Biochemist: The target is an ATPase from Katanobacteria, possibly just one domain: MQELVKLKISGMHCASCAILIKDELGEVKGASNVKVDAKSGEGSVMLDTDIANVNDLLIAVEKAGYKAVVND

The starting binder is an antibody Fv: VH: EVQLLESGGGLVQPGGSLRLSCAASGFTLDKFAVSWVRQAPGKGLEWVSTIIGKKAIKYDAESVKGRFTISRDNSKNTLYLQMNSLRAEDTAVYYCAKHSPGIGGPGGGDGMDPWGQGTLVTVSS VL: QSALTQPRSVSGSPGQSVTISCTGTRSDVIANAFVSWYQQHPGKAPKVIIYDESKRASGVPDRFSGSKSGNTASLTISGLQAEDEADYYCSATEEGNDLFGGGTKVTVL

Where do they meet?

Structural biologist: Along the target helix carrying A15, S16, I19, L20, D23 and E24, and at loop residues including H13, C14 and Y66. Target residues are unprefixed; H: and L: mark the binder's heavy and light chains, each numbered sequentially. All structures and binding changes here are computational predictions, not observations.

Biochemist: What does the first trial, H:K54F, do?

Structural biologist: This CDR-H2 lysine forms a salt bridge with E24 and a backbone hydrogen bond to D23. Predicted binding is weaker with phenylalanine. The variant cannot be placed reliably, so blaming the lost charge is tentative.

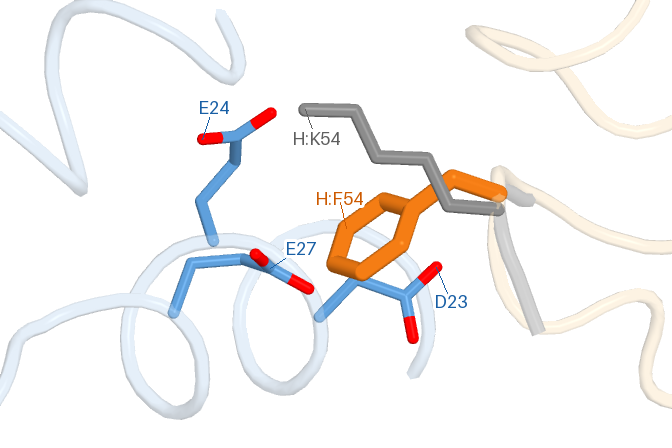
H:K54F overlaid on the earlier pose near D23, E24 and E27, with the old side chain gray, the new orange and target residues blue. These views use one predicted model apiece and draw its polar contacts as dashes; only those that persist from model to model count as bonds in the text.

Biochemist: And H:P101G?

Structural biologist: The CDR-H3 proline grazes C14, L20 and Y66. The modelled interface improves greatly, making this the running best. Glycine itself touches little, but H:I103 now meets L20 and E24, and H:K55 meets D23. Removing the rigid ring probably lets the loop settle against the helix.

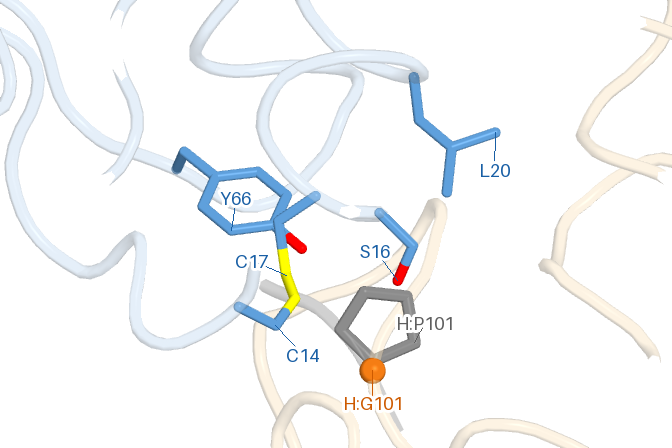
H:P101G with C14, S16, C17, L20 and Y66.

Biochemist: What about H:D110E?

Structural biologist: The aspartate, also in CDR-H3, lies against C14 and A15 and hydrogen-bonds to the A15 and S16 backbone and the S16 side chain. The edit is predicted to be strongly deleterious. No trustworthy pose emerges, but aspartate may cap the helix's start at a distance that suits glutamate poorly.

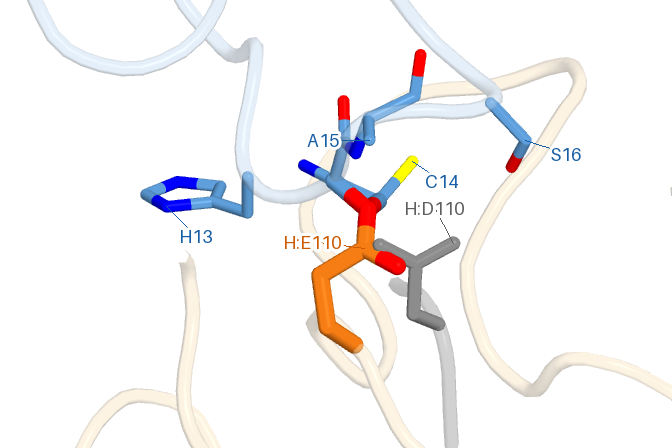
H:D110E with H13, C14, A15 and S16.

Biochemist: H:A33V together with H:K55D?

Structural biologist: The alanine brushes S16, and the lysine rests against D23. Predicted binding is much weaker. Valine reaches S16 and L20, while aspartate sits near the acidic D23 and E27. Repulsion is plausible, though neither edit is isolated.

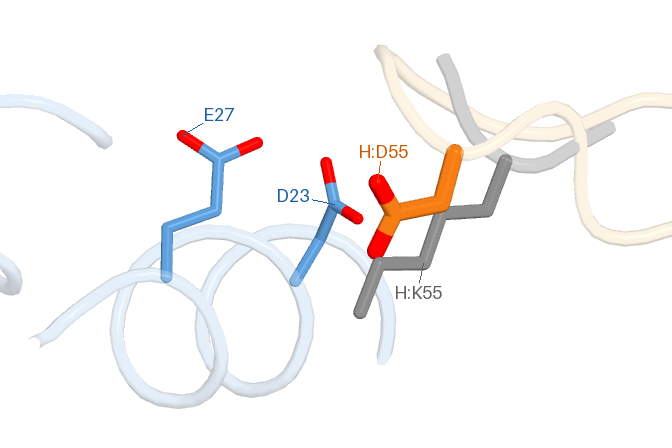
H:K55D with D23 and E27.

Biochemist: How does H:P106F fare?

Structural biologist: This proline nestles against G11, H13 and Y66. The modelled interface deteriorates sharply. Phenylalanine finds no lasting contact, and H:I103 leaves L20 and E24, suggesting that this proline supports the loop's shape.

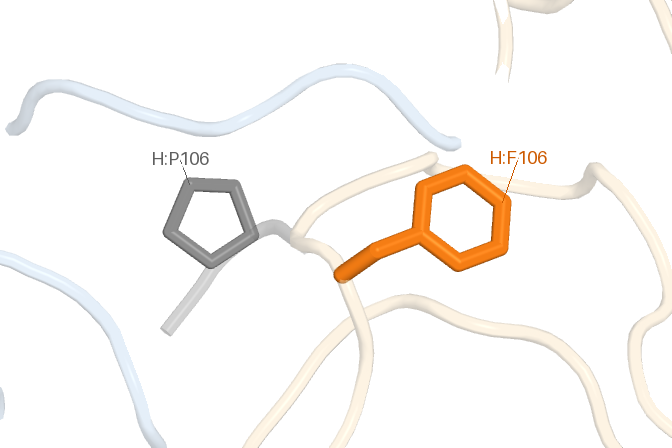
H:P106F, with the old binder overlaid on the new pose and no target residue close enough to draw.

Biochemist: H:Y59G with H:G102H?

Structural biologist: The tyrosine skims I19, and the glycine's backbone hydrogen-bonds to Y66. Predicted binding is far weaker. Neither replacement holds a contact, and neighbouring backbone bonds to A64 and Y66 disappear. Histidine may distort CDR-H3, but losing tyrosine could also matter.

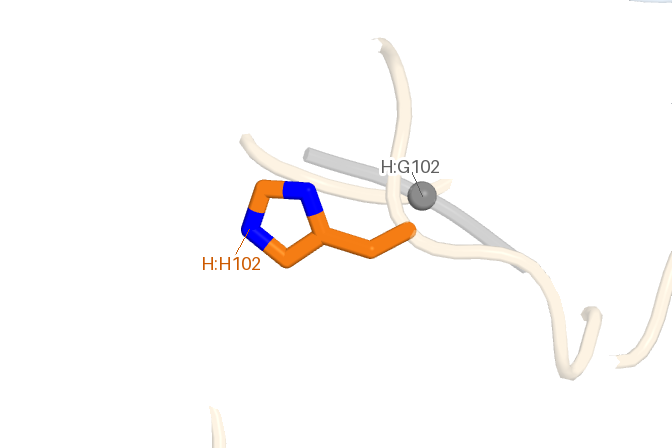
H:G102H, with the old binder overlaid on the new pose and no target residue within drawing range.

Biochemist: What happens with H:A33E and L:K55L?

Structural biologist: The alanine lightly touches S16, as the lysine does H13. The pair is predicted to be highly deleterious. Glutamate hydrogen-bonds to S16 and leucine meets H13, but H:I103 loses L20 and E24, and H:G104 its bond to A64. Those losses probably outweigh the gains.

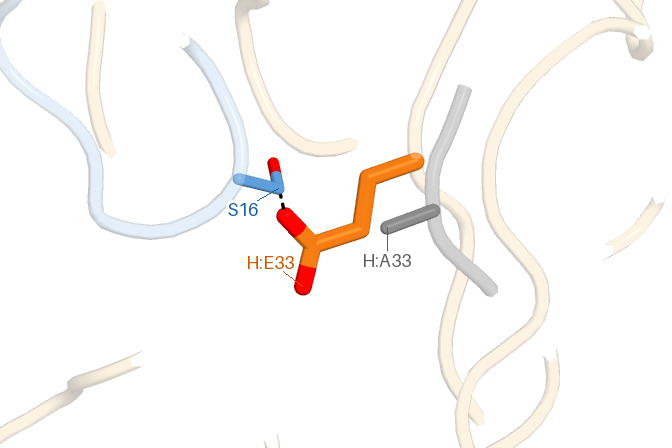
H:A33E beside S16.

Biochemist: And H:I52Q with H:D110Q?

Structural biologist: The isoleucine covers I19 and L20, while the aspartate holds the helix's start. Predicted binding is much weaker. Without a dependable pose, I can only suggest that losing both hydrophobic cover and the capping charge is costly.

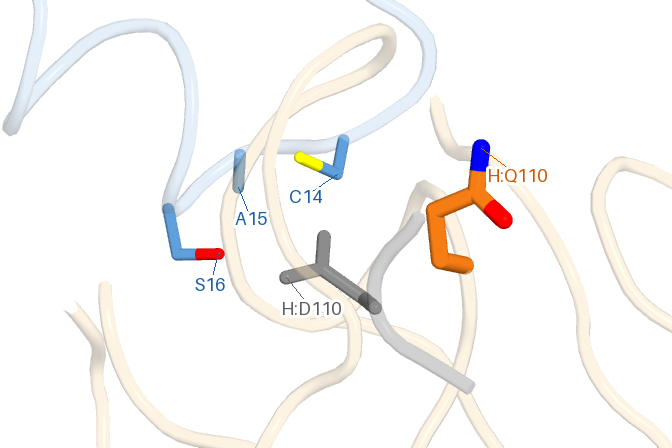
H:D110Q overlaid on the earlier pose, with C14, A15 and S16.

Biochemist: Suppose H:G105V accompanies H:D110E?

Structural biologist: The glycine's backbone bonds to A64 and Y66, and the aspartate to A15 and S16. The modelled interface deteriorates greatly. Valine only grazes Y66; glutamate keeps the hydrogen bonds but loses the snug fit against A15. Since H:D110E is also deleterious alone, those bonds seem insufficient without aspartate's geometry.

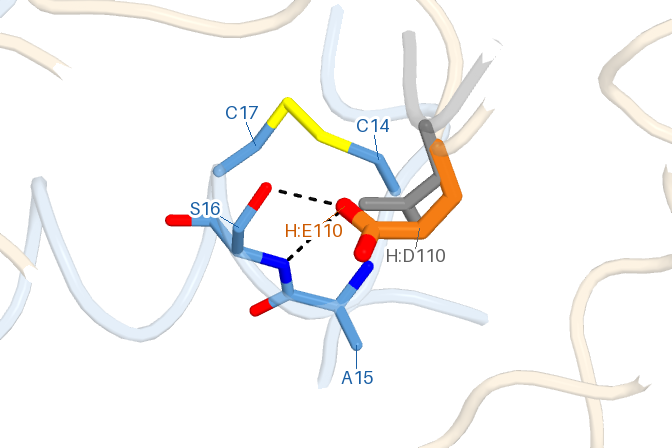
H:D110E with C14, A15, S16 and C17.

Biochemist: And H:G105V with L:E94K?

Structural biologist: The glycine has those same bonds, and the CDR-L3 glutamate just reaches A15. Predicted binding is stronger, and both edits join the running best. Valine keeps the backbone bond to Y66, while lysine remains peripheral. Elsewhere H:Y59 gains I19, H:P106 gains G65 and L:K55 gains H13, although L:E95 releases I19 and K22. A small resettling may explain the gain, which neither edit can claim alone.

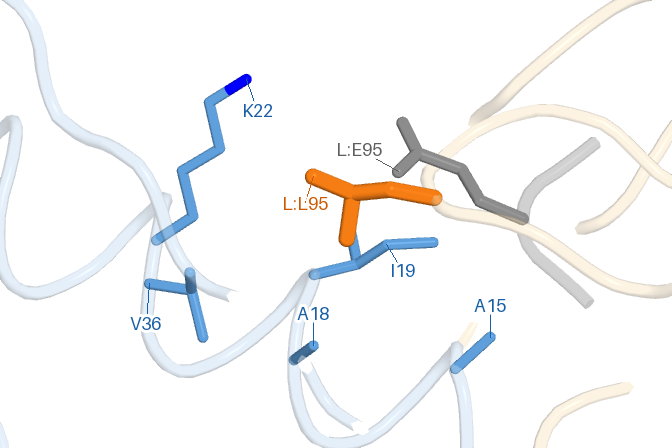
L:E95L with A15, A18, I19, K22 and V36.

Biochemist: Step back to the trial that falls between those two, H:G53F with L:E95L, when the running best carries only H:P101G. How does it compare?

Structural biologist: The glycine skims L20, while the glutamate touches I19 and forms a salt bridge with K22. Predicted binding is far weaker than for that design. Phenylalanine meets S16 and L20, and leucine A18, I19 and K22, but the pose shifts and H:G102 loses its bond to Y66. Added bulk may displace the binder. From here, the running best carries H:P101G, H:G105V and L:E94K.

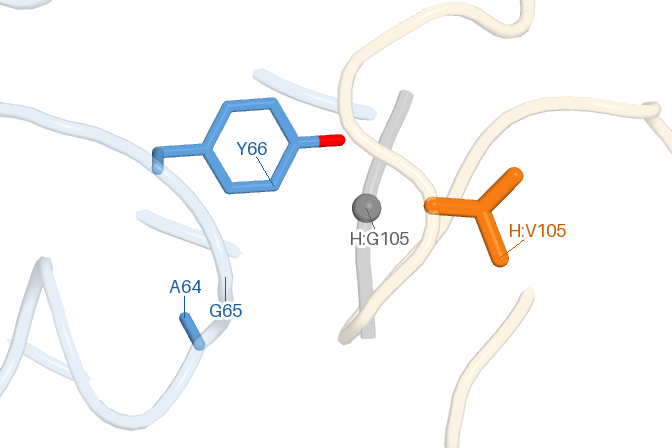
H:G105V with A64, G65 and Y66.

Biochemist: What about H:F32L with H:Y59E?

Structural biologist: The phenylalanine brushes L20, and the tyrosine now leans on I19. Together the edits are predicted to be strongly deleterious. Leucine still brushes L20, whereas glutamate has no stable partner. Uncovering the hydrophobic I19 is a likely contributor.

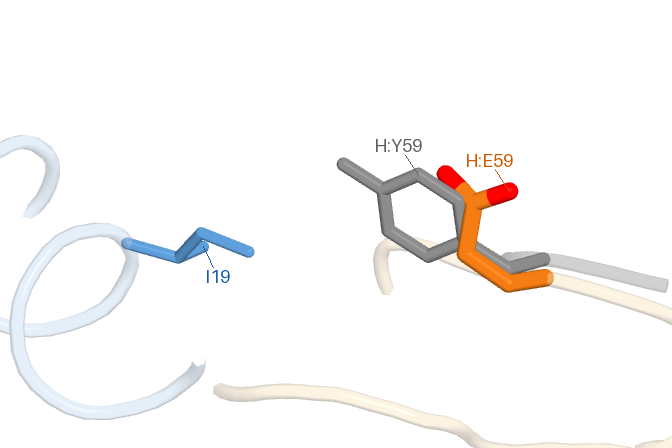
H:Y59E with I19.

Biochemist: H:I103E on its own?

Structural biologist: The isoleucine fits against L20, E24 and A64. The modelled interface deteriorates markedly. Glutamate retains only a glancing contact with A64, probably because a carboxylate suits neither the nonpolar L20 nor the acidic E24.

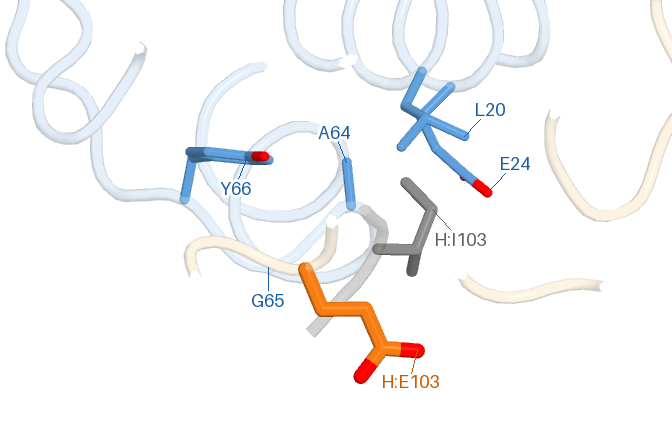
H:I103E with L20, E24, A64, G65 and Y66.

Biochemist: And H:I103E combined with H:K54F?

Structural biologist: Alongside those isoleucine contacts, the lysine pairs with E24 and lies against E27. Predicted binding is much weaker. Glutamate keeps only A64, and phenylalanine makes no persistent contact. Removing a positive charge while adding a negative one presumably mismatches this acidic patch.

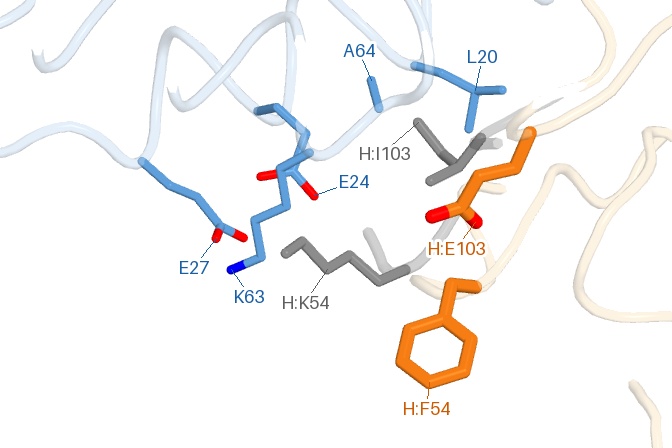
H:I103E and H:K54F with L20, E24, E27, K63 and A64.

Biochemist: How about H:K54R with H:D110Y?

Structural biologist: The lysine engages E24 and E27, and the aspartate C14, A15 and S16. The modelled interface deteriorates severely. Arginine preserves the salt bridge, but tyrosine meets H13 instead of the helix, and H:I103 loses its contacts. The missing cap seems the likelier cause.

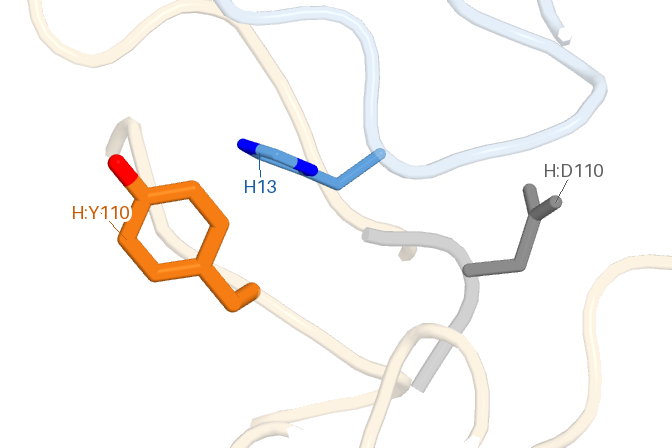
H:D110Y near H13, with the old binder overlaid on the new pose.

Biochemist: H:P106Q with L:F34D?

Structural biologist: The proline rests on G65 and Y66, and the CDR-L1 phenylalanine spans H13, C14, A15, A38 and K39. This trial is predicted to be very deleterious. Glutamine bonds to the G65 backbone and aspartate to that of A15, but of the ring's packing partners only C14 remains. New hydrogen bonds apparently cannot replace that broad surface.

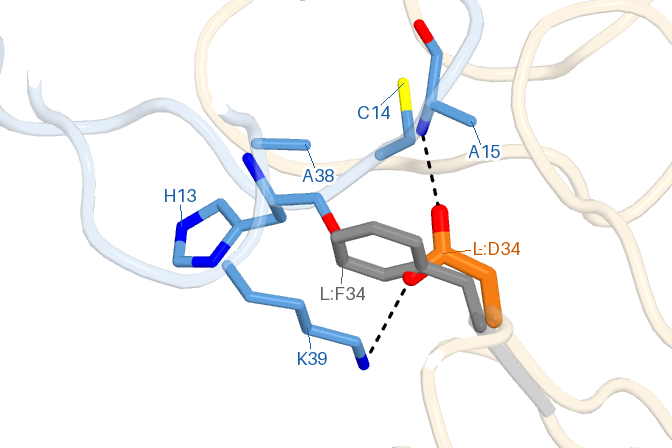
L:F34D with H13, C14, A15, A38 and K39.

Biochemist: What do H:I57S and L:K55I do?

Structural biologist: The isoleucine skims I19 and D23, and the lysine lies against H13. The modelled interface improves, so both enter the running best. Serine grazes D23, the new isoleucine keeps H13, and H:I52 gains S16. These modest contact changes do not clearly explain the improvement.

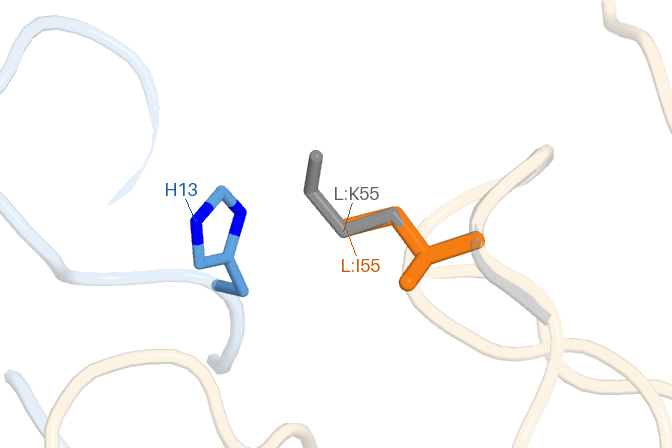
L:K55I beside H13.

Biochemist: And H:I103P with H:G109E?

Structural biologist: The isoleucine contacts L20, E24 and A64, while the glycine brushes H13 and C14. Predicted binding is far weaker. Proline keeps only L20, glutamate finds no steady partner, and H:G104 and H:P106 lose their hold on A64 through Y66. Either edit could be reshaping the loop.

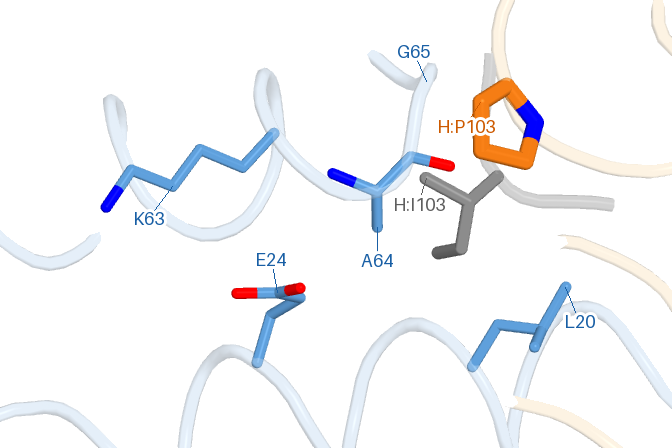
H:I103P with L20, E24, K63, A64 and G65.

Biochemist: Which design is best overall?

Structural biologist: The one carrying H:I57S, H:P101G, H:G105V, L:K55I and L:E94K. Its predicted binding is much stronger than the start's, with a confidently modelled interface: VH: EVQLLESGGGLVQPGGSLRLSCAASGFTLDKFAVSWVRQAPGKGLEWVSTIIGKKASKYDAESVKGRFTISRDNSKNTLYLQMNSLRAEDTAVYYCAKHSGGIGVPGGGDGMDPWGQGTLVTVSS VL: QSALTQPRSVSGSPGQSVTISCTGTRSDVIANAFVSWYQQHPGKAPKVIIYDESIRASGVPDRFSGSKSGNTASLTISGLQAEDEADYYCSATKEGNDLFGGGTKVTVL

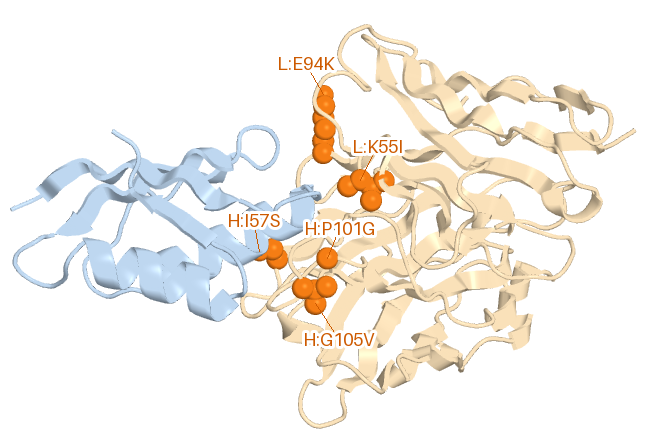
The final complex, target pale blue and binder pale orange, with side chains that differ from the start as orange spheres.

Biochemist: So what does this target want from a binder?

Structural biologist: The predictions favor a short acidic side chain, aspartate, at H:110 against A15 and S16, and hydrophobic cover for I19 and L20 from H:I52, H:Y59 and H:I103. They favor lysines at H:54 and H:55 facing D23, E24 and E27, and an aromatic ring at L:34 between H13 and K39, though several of these preferences rest on paired edits. CDR-H3 does best with glycine at H:101 and proline at H:106, its intervening backbone bonding to A64 and Y66. Avoid acids facing the acidic patch, longer residues at H:110, and new contacts that come at the cost of CDR-H3's fit.